Designing a Nanobody Against a Bacterial YdeI/OmpD-Associated Family Protein

The target is a bacterial YdeI/OmpD-associated family protein.

Target sequence: MSADPSGLRRPRHPIPDFVMTALNERGLMKAYKARPAYQQNDYIGWINQAKRQETREKRLRQMLDELEAGGVYMNMKHPASERA

Starting nanobody (VHH), numbered sequentially along the chain: DVQLVESGGGLVQAGGSLGLSCAASGTKFLIVEMGWYRQAPGKQREMVATSYLSGRTEYADSAKGRFTISRDNAKNTVYLQMNSLKPEDTAVYYCNYRVADESDETYDYWGQGTQVTVSS

Folding the sequences together gives this model.
Amino acid sequence: MSADPSGLRRPRHPIPDFVMTALNERGLMKAYKARPAYQQNDYIGWINQAKRQETREKRLRQMLDELEAGGVYMNMKHPASERA
Amino acid sequence: DVQLVESGGGLVQAGGSLGLSCAASGTKFLIVEMGWYRQAPGKQREMVATSYLSGRTEYADSAKGRFTISRDNAKNTVYLQMNSLKPEDTAVYYCNYRVADESDETYDYWGQGTQVTVSS
Repeated sequence: MSADPSGLRRPRHPIPDFVMTALNERGLMKAYKARPAYQQNDYIGWINQAKRQETREKRLRQMLDELEAGGVYMNMKHPASERA
Repeated sequence: DVQLVESGGGLVQAGGSLGLSCAASGTKFLIVEMGWYRQAPGKQREMVATSYLSGRTEYADSAKGRFTISRDNAKNTVYLQMNSLKPEDTAVYYCNYRVADESDETYDYWGQGTQVTVSS
């Protein structure tokens, strides 16, 4: 939780071990860290909120696929991460 | 320029319900977060609820189970349904939109605030 006096900060979500392992195995850690903080935090929070393991795995796969493809965030265009 | 229009505040008895809404217009940039914050006299502004692009929501502990955030992306509108209201919920409620420009720089926009007063 943020201690920001203005109340503007959002909770930060550390990378869980299973997500870190998947990022490293697919060589996507650099791509992940290049994403803006709002995307990193939303990806992790989204994956962690899944109650079923099947859903969590699907969400992890989507994040990894979007990082690999570039130019996409949550099925929406993200030009800043497009690959040349 | 982003323009935020809030509505729905007012006076309500403890145990009652109140719905807030906030509509945004005037931006071509992606709205990446929509949320509600509140500030009671003498306190810091605090997050109440936030909706993210993933569809994920987050709530302050004080709001969980009583408040529901929802959004209508077609209208760029965020809602806060507040149930089981307590005098401690009395505050000015602000909507917040965070937008990202094409360079991923984020900018926060705030409504003017709407007073919610819960009488005992």

All structures and binding effects described here are computed predictions rather than experimental measurements.

1. Val32Trp, in the binder's CDR1, is predicted to be deleterious relative to the starting design. Val32 rests against Tyr38, on a helix of the target. With tryptophan there, the complex cannot be modelled reliably, so the new contacts are unknown. The indole ring may be too large for the space that valine fills.

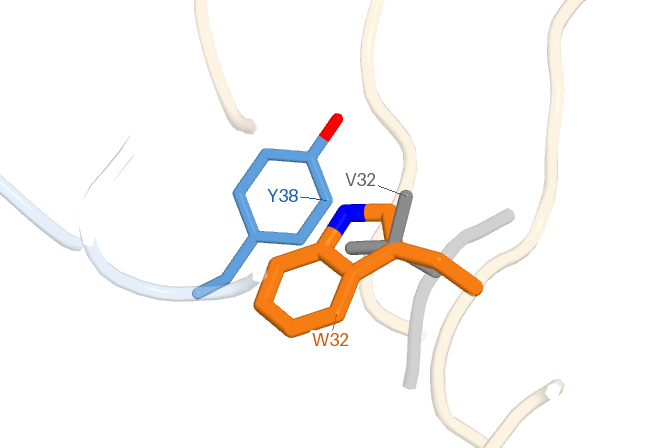
Val32Trp beside target Tyr38, with the old side chain in gray, the new one in orange and the target in blue. Throughout, dashed lines are the polar contacts of just the one model drawn; some don't hold up in repeat predictions, and the text doesn't count them.

2. Tyr52Arg + Ser54Ile, both in CDR2, ranks far worse than the starting design. Binder Tyr52 lies against target Asp42, while Ser54 hydrogen-bonds to Asp42 through both backbone and side chain and touches the target's Trp46 and Met74. The mutant has no dependable docked structure. Isoleucine cannot replace the serine hydroxyl, which is a plausible cause, although the arginine may also contribute.

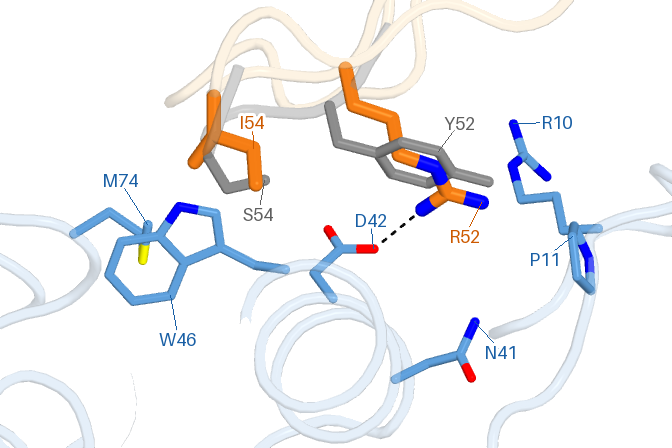
Tyr52Arg + Ser54Ile with target Arg10, Asn41, Asp42, Trp46 and Met74.

3. Thr57Pro + Glu102Leu gives a large predicted loss. The backbone of CDR2 residue Thr57 hydrogen-bonds to target Gln49, whereas Glu102 in CDR3 only grazes target Ala80. Proline lacks an amide hydrogen and restricts the backbone, so it could distort CDR2. The mutant's placement is too uncertain to check this, and neither swap is tested alone.

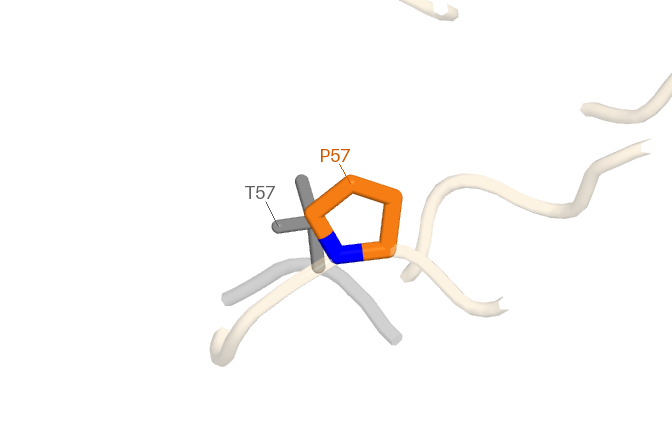
Thr57Pro, with no target residue near enough to be drawn.

4. For Glu33Trp + Asp108Val, predicted affinity is much lower. Glu33 in CDR1 forms a salt bridge with target Arg10, and Asp108 in CDR3 lies at the edge of the same arginine. No reliable model of the complex emerges. Removing both carboxylates probably leaves Arg10 without charge partners, though the added bulk of tryptophan could matter too.

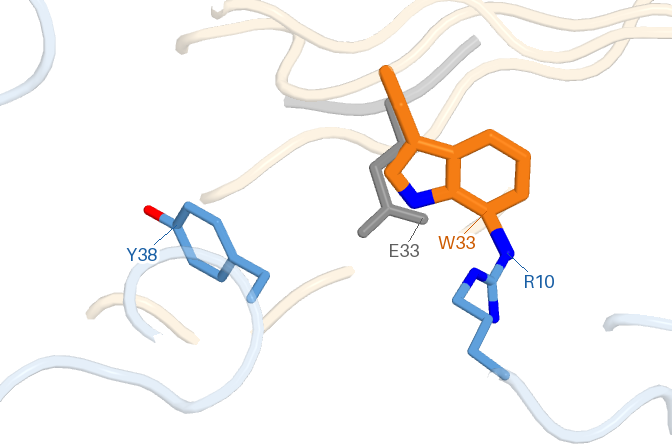
Glu33Trp with target Arg10 and Tyr38.

5. Val32Leu + Thr106Ser ranks worse. Binder Val32 and Thr106, the latter in CDR3, both touch the target's Tyr38. These swaps are conservative, one adding a carbon and the other removing one, yet the binding geometry becomes uncertain. Together with the first mutant, this suggests that the fit around Tyr38 is sensitive to shape.

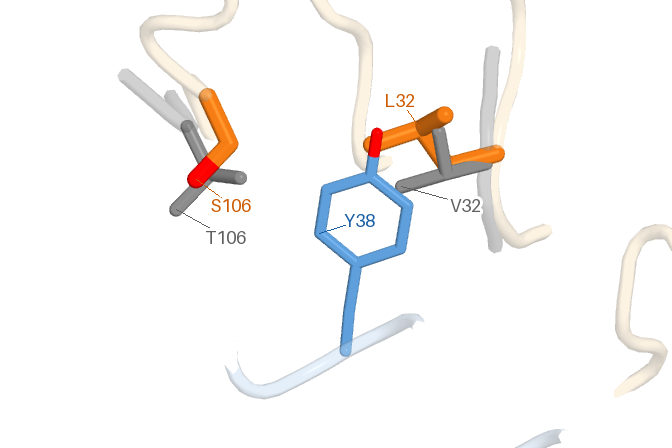
Val32Leu + Thr106Ser around target Tyr38.

6. Arg56Glu is predicted to be deleterious. Arg56 in CDR2 makes a salt bridge with target Asp42, hydrogen-bonds to target His13 and runs along Gly45 and Gln49 of the target helix. The mutant cannot be placed with confidence. Glutamate would cover less of this surface and bring a negative charge near Asp42, and either effect could explain the loss.

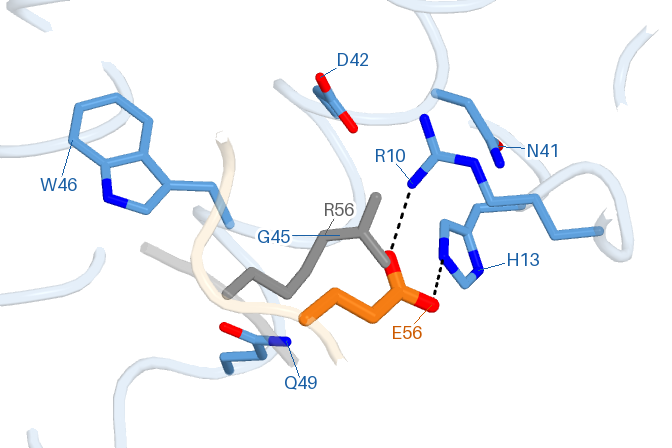
Arg56Glu with target His13, Asn41, Asp42, Gly45, Trp46 and Gln49.

7. Leu53Thr, in CDR2, brings a predicted gain. Leucine touches the target's loop residues Tyr73 and Met76. Threonine keeps these contacts and adds target Met74, while binder Arg56 now also reaches target Trp46. A shorter side chain, branched at the beta carbon, may let CDR2 settle more snugly. This mutant becomes the best design so far.

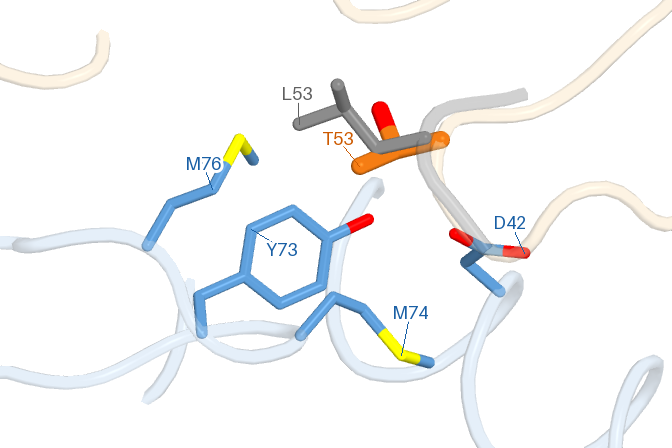
Leu53Thr with target Asp42, Tyr73, Met74 and Met76.

8. Ser54Asn + Ala100Val ranks far worse than the best design so far. Binder Ser54 hydrogen-bonds to target Asp42, and Ala100 in CDR3 sits against target Tyr38. Both swaps add volume at close contacts, and the complex is no longer modelled reliably. Asparagine can donate hydrogen bonds, but perhaps not from where the short serine does. The valine may share responsibility.

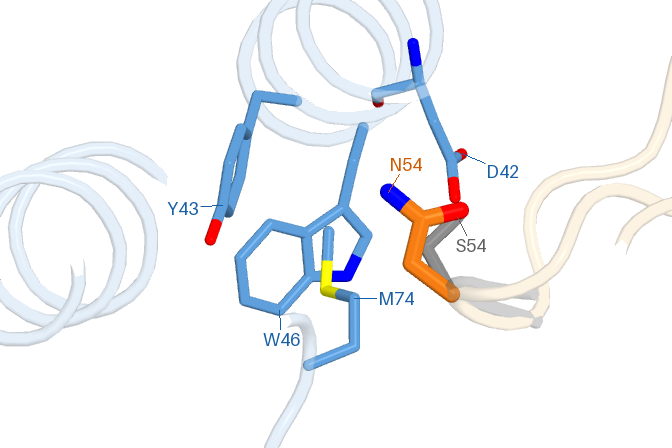
Ser54Asn, overlaid on the earlier design's pose, with target Asp42, Tyr43, Trp46 and Met74.

9. A large loss is predicted for Ser54Asn + Arg56Thr. In the best design so far, binder Arg56 pairs with target Asp42, hydrogen-bonds to the backbone of target Asn41 and covers the target's Gly45, Trp46 and Gln49. Threonine is probably too short to span this surface, and the serine hydroxyl that binds Asp42 disappears as well. With no trustworthy structure, the effects cannot be separated.

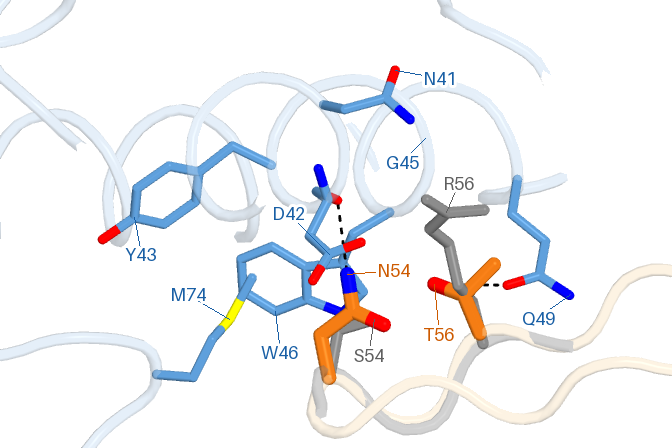
Ser54Asn + Arg56Thr with target Asn41, Asp42, Gly45, Trp46, Gln49 and Met74.

10. Arg56Trp is predicted to be roughly neutral. Tryptophan gives up arginine's salt bridge to target Asp42 and hydrogen bond to target Asn41, but still covers the target's Gly45, Trp46 and Gln49 and also touches His13. Binder Thr53 loses contact with target Met74. Position 56 thus appears not to need a positive charge, perhaps because a broad ring compensates by lying over the surface that glycine leaves open. The swap is not kept.

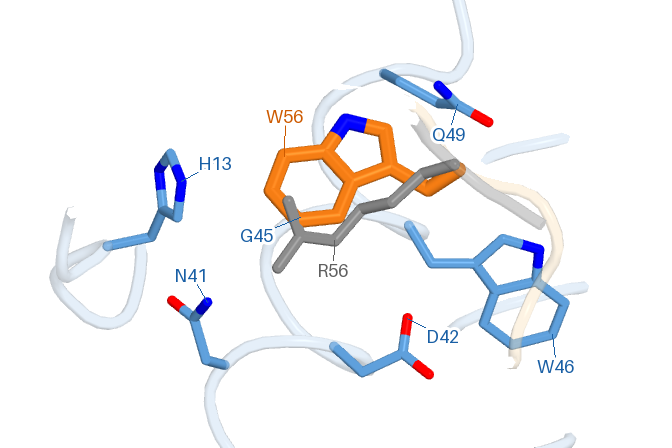
Arg56Trp with target His13, Asn41, Asp42, Gly45, Trp46 and Gln49.

11. With Asp104His + Asp108Glu, both in CDR3, predicted affinity is lower. Asp104 hydrogen-bonds to the target's Tyr38 and His78. Histidine keeps the bond to Tyr38 but exchanges His78 for the backbone of target Ala80. Asp108, which by now forms a salt bridge with target Arg10, becomes a glutamate lying near the like-charged target Asp4. Binder Glu58 also loses its hydrogen bond to target His13. Either swap could be costly, and the second shows that keeping a charge need not keep its partner.

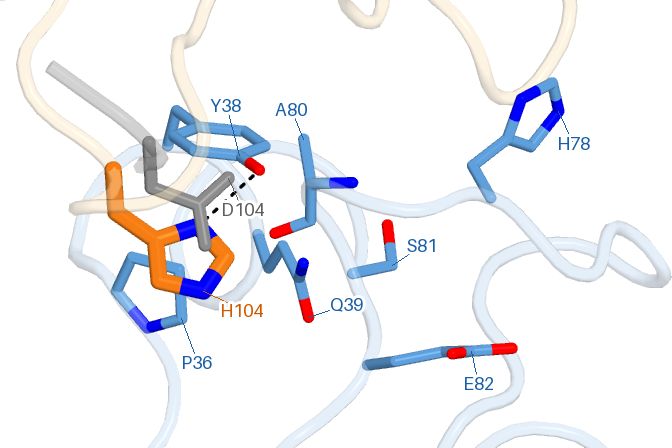
Asp104His with target Pro36, Tyr38, His78 and Ala80.

12. Ser54Tyr is predicted to be strongly deleterious. Binder Ser54 fits among the target's Asp42, Trp46 and Met74, and replacing it is enough to leave the complex without a reliable model. Tyrosine also has a hydroxyl, but carries it at the far end of a ring. The site probably needs a small side chain with its donor close to the backbone.

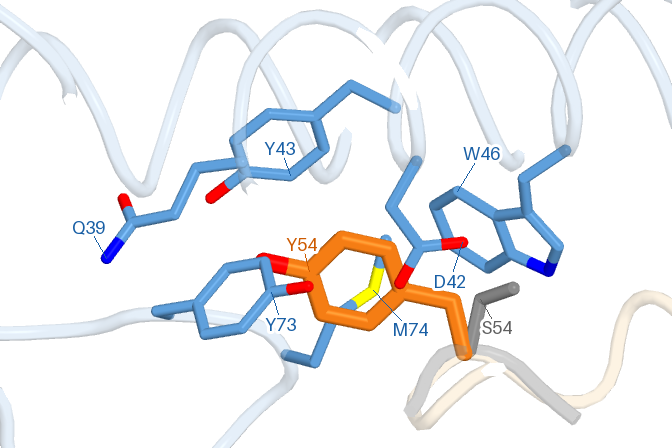
Ser54Tyr, overlaid on the earlier design's pose, with target Asp42, Tyr43, Trp46, Tyr73 and Met74.

13. Thr53Ile + Arg56Tyr ranks better. Ile53 keeps threonine's beta branch and its contacts with the target's Tyr73 and Met76. It does not reach Met74 in this model, but its backbone gains a hydrogen bond to target Asp42. Tyr56 covers the target's Gly45, Trp46 and Gln49 without arginine's polar bonds. Elsewhere, binder Tyr52 meets target Asn41, and binder Arg98 hydrogen-bonds to the backbone of target Leu8. CDR2 may be better seated, though neither swap can be credited alone. Both are carried forward in the new best design so far.

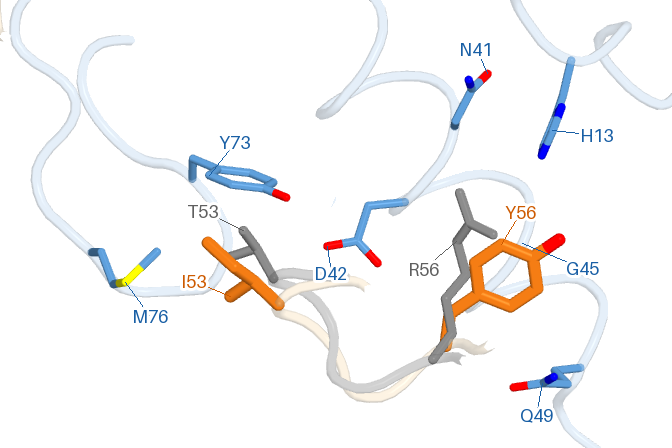
Thr53Ile + Arg56Tyr with target Asn41, Asp42, Gly45, Gln49, Tyr73 and Met76.

14. Arg98Asp, in CDR3, gives a predicted loss. Binder Arg98 bonds to the backbone of target Leu8 but lies near the like-charged target Arg10, so reversing its charge might seem helpful. The aspartate, however, makes no lasting contact with the target. It is probably too short to exploit Arg10, and the bond to Leu8 is lost with nothing in return.

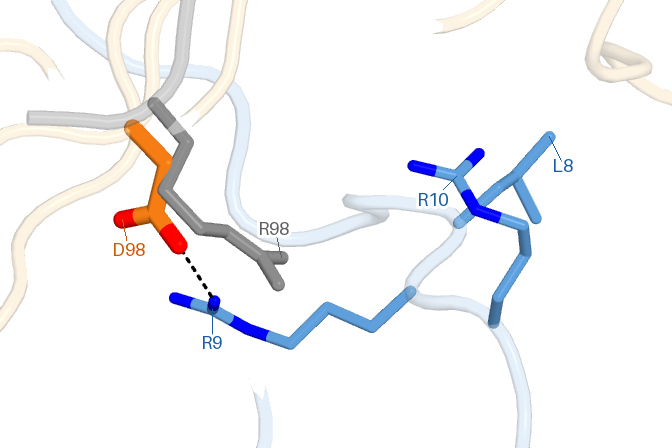
Arg98Asp with target Leu8, Arg9 and Arg10.

15. Thr57Ser + Arg98Leu is predicted to be beneficial. Binder Leu98 gives up the bond to target Leu8 and nestles against the target's Arg10 and Tyr38. Ser57 only brushes target Gln49, losing threonine's backbone hydrogen bond, and framework Tyr37 of the binder no longer bonds to Arg10. Leucine plausibly helps by removing charge repulsion while, unlike aspartate, supplying nonpolar contact, but it is not tested separately. The best design so far now includes both swaps.

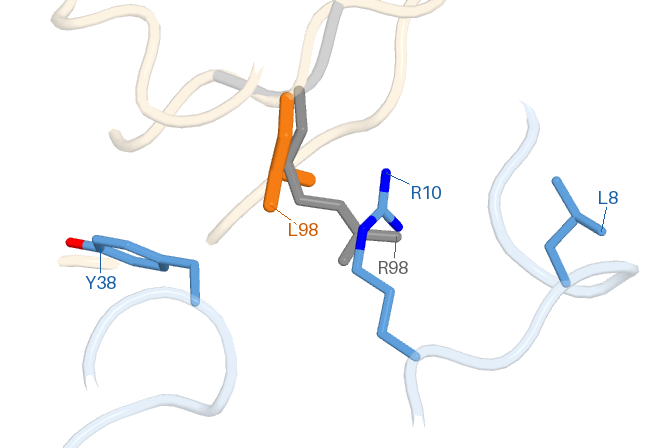
Arg98Leu with target Leu8, Arg10 and Tyr38.

16. Tyr52His + Asn96Trp ranks far worse. Binder Tyr52 lies against the target's Asn41 and Asp42, and Asn96, at the base of CDR3, hydrogen-bonds to target Arg10. His52 only skims Arg10 and Asp42, and Trp96 makes little contact with Arg10. The nanobody shifts, breaking its Ile53 backbone bond to Asp42, its Glu33 contact with target Tyr38 and its Asp104 contact with target Ala80. The smaller ring at 52, the larger one at 96, or both may unseat it.

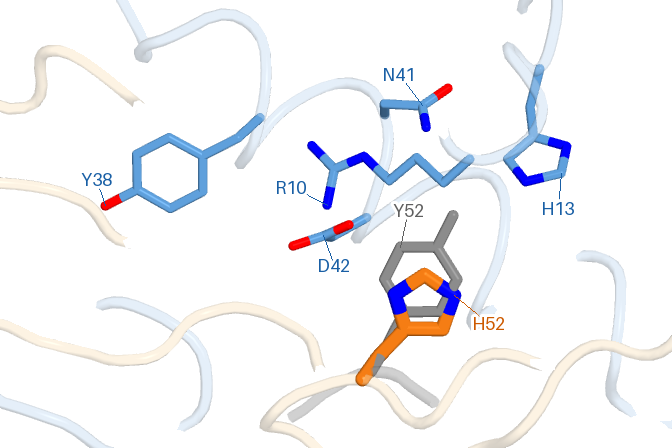
Tyr52His with target Arg10, His13, Tyr38, Asn41 and Asp42.

17. Predicted affinity falls sharply with Tyr52Lys + Asp104Tyr. Binder Lys52 touches target Asp42 without forming a salt bridge and loses target Asn41. Binder Tyr104 lies along the target's His78, Pro79 and Ala80 but lacks aspartate's hydrogen bonds to Tyr38 and His78. The binder's Glu33 also leaves Tyr38, and its Ile53 backbone bond to Asp42 breaks. The new ring contacts apparently cannot offset these combined losses.

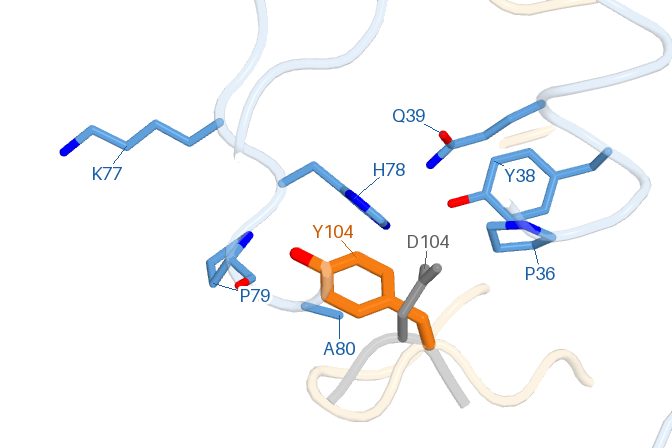
Asp104Tyr with target Pro36, Tyr38, His78, Pro79 and Ala80.

18. Asp104Glu + Tyr109Leu, both in CDR3, gives a large predicted loss. Glu104 preserves the hydrogen bonds to the target's Tyr38 and His78, but touches Pro36 instead of Ala80 and fits less closely against Tyr38. Leu109 loses tyrosine's contact with target Met1. Binder Leu30, Glu33 and Tyr52 part from target Met76, Tyr38 and Asn41, respectively. Such scattered losses suggest a looser interface, although the contacts do not reveal which swap causes it.

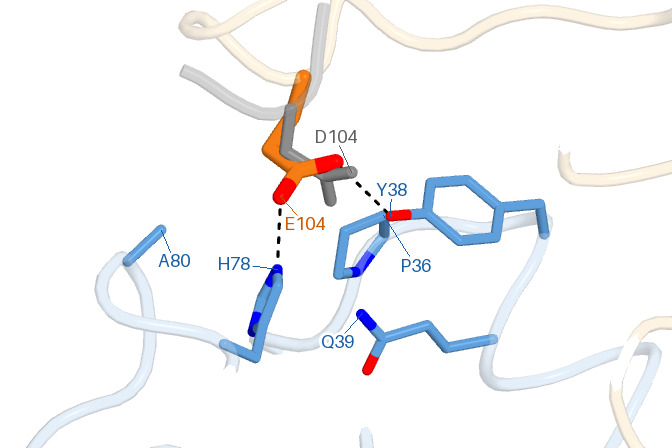
Asp104Glu with target Pro36, Tyr38, Gln39, His78 and Ala80.

19. Ser54Phe + Tyr56Ile is predicted to be strongly deleterious. The binder loses both the hydroxyl that binds target Asp42 and the ring that covers the target's Gly45, Trp46 and Gln49, and its placement becomes unreliable. Since tyrosine alone at position 54 gives a large predicted loss, the similar phenylalanine may be sufficient explanation. The effect of Ile56 remains unknown.

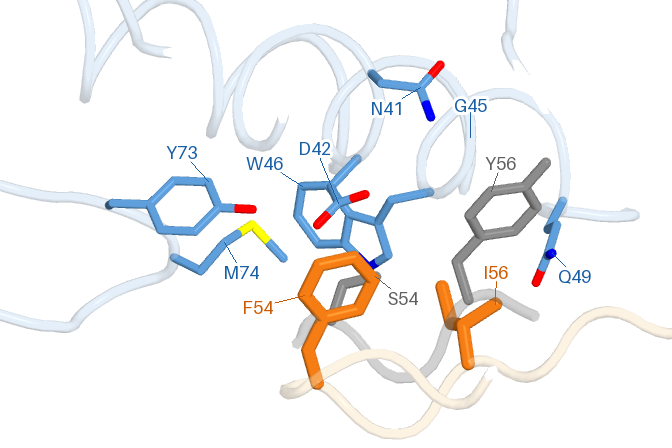
Ser54Phe + Tyr56Ile with target Asp42, Gly45, Trp46, Gln49 and Met74.

The best design overall is mutant 15, which differs from the start by Leu53Ile + Arg56Tyr + Thr57Ser + Arg98Leu. Its predicted affinity is far higher than the starting design's, and its interface is modelled with confidence.

Final sequence: DVQLVESGGGLVQAGGSLGLSCAASGTKFLIVEMGWYRQAPGKQREMVATSYISGYSEYADSAKGRFTISRDNAKNTVYLQMNSLKPEDTAVYYCNYLVADESDETYDYWGQGTQVTVSS

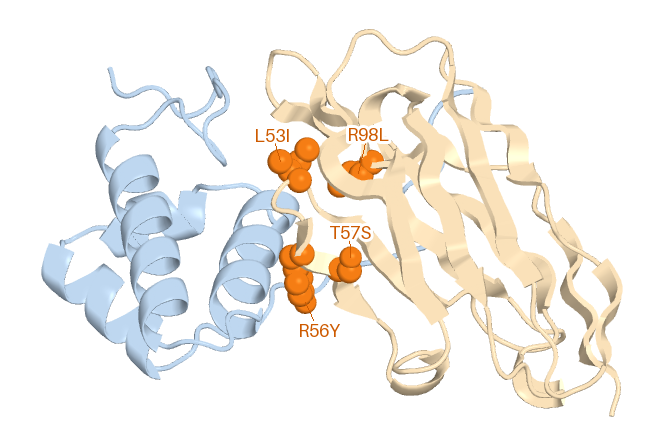
The final complex, with the target in pale blue, the binder in pale orange and side chains that differ from the start as orange spheres.

The predictions favor a binder that engages three neighboring parts of this target. Around the target helix bearing Asp42, they favor a small hydrogen-bond donor at binder position 54, where every mutant lacking serine ranks far worse. Beside it they favor tyrosine at 52, a beta-branched residue at 53 against the target's Tyr73 to Met76 loop, and a long or aromatic side chain at 56 over target Gly45, Trp46 and Gln49. Around target Tyr38, they favor the compact binder residues Val32, Ala100 and Thr106, with Asp104 linking Tyr38 to target His78. Around target Arg10, they favor the binder's acidic Glu33 and Asp108, polar Asn96 and nonpolar Leu98, while its Tyr37, Arg45 and Trp110 meet target Leu8 and its Tyr109 meets target Met1.

The clearest things to avoid, according to the predictions, are bulk at binder positions 32 and 54 and an acidic residue at 56 or 98. Proline at 57, a large ring at 96, and replacement of Tyr52, Asp104 or the carboxylates near target Arg10 also appear unfavorable, though that evidence comes only from paired swaps.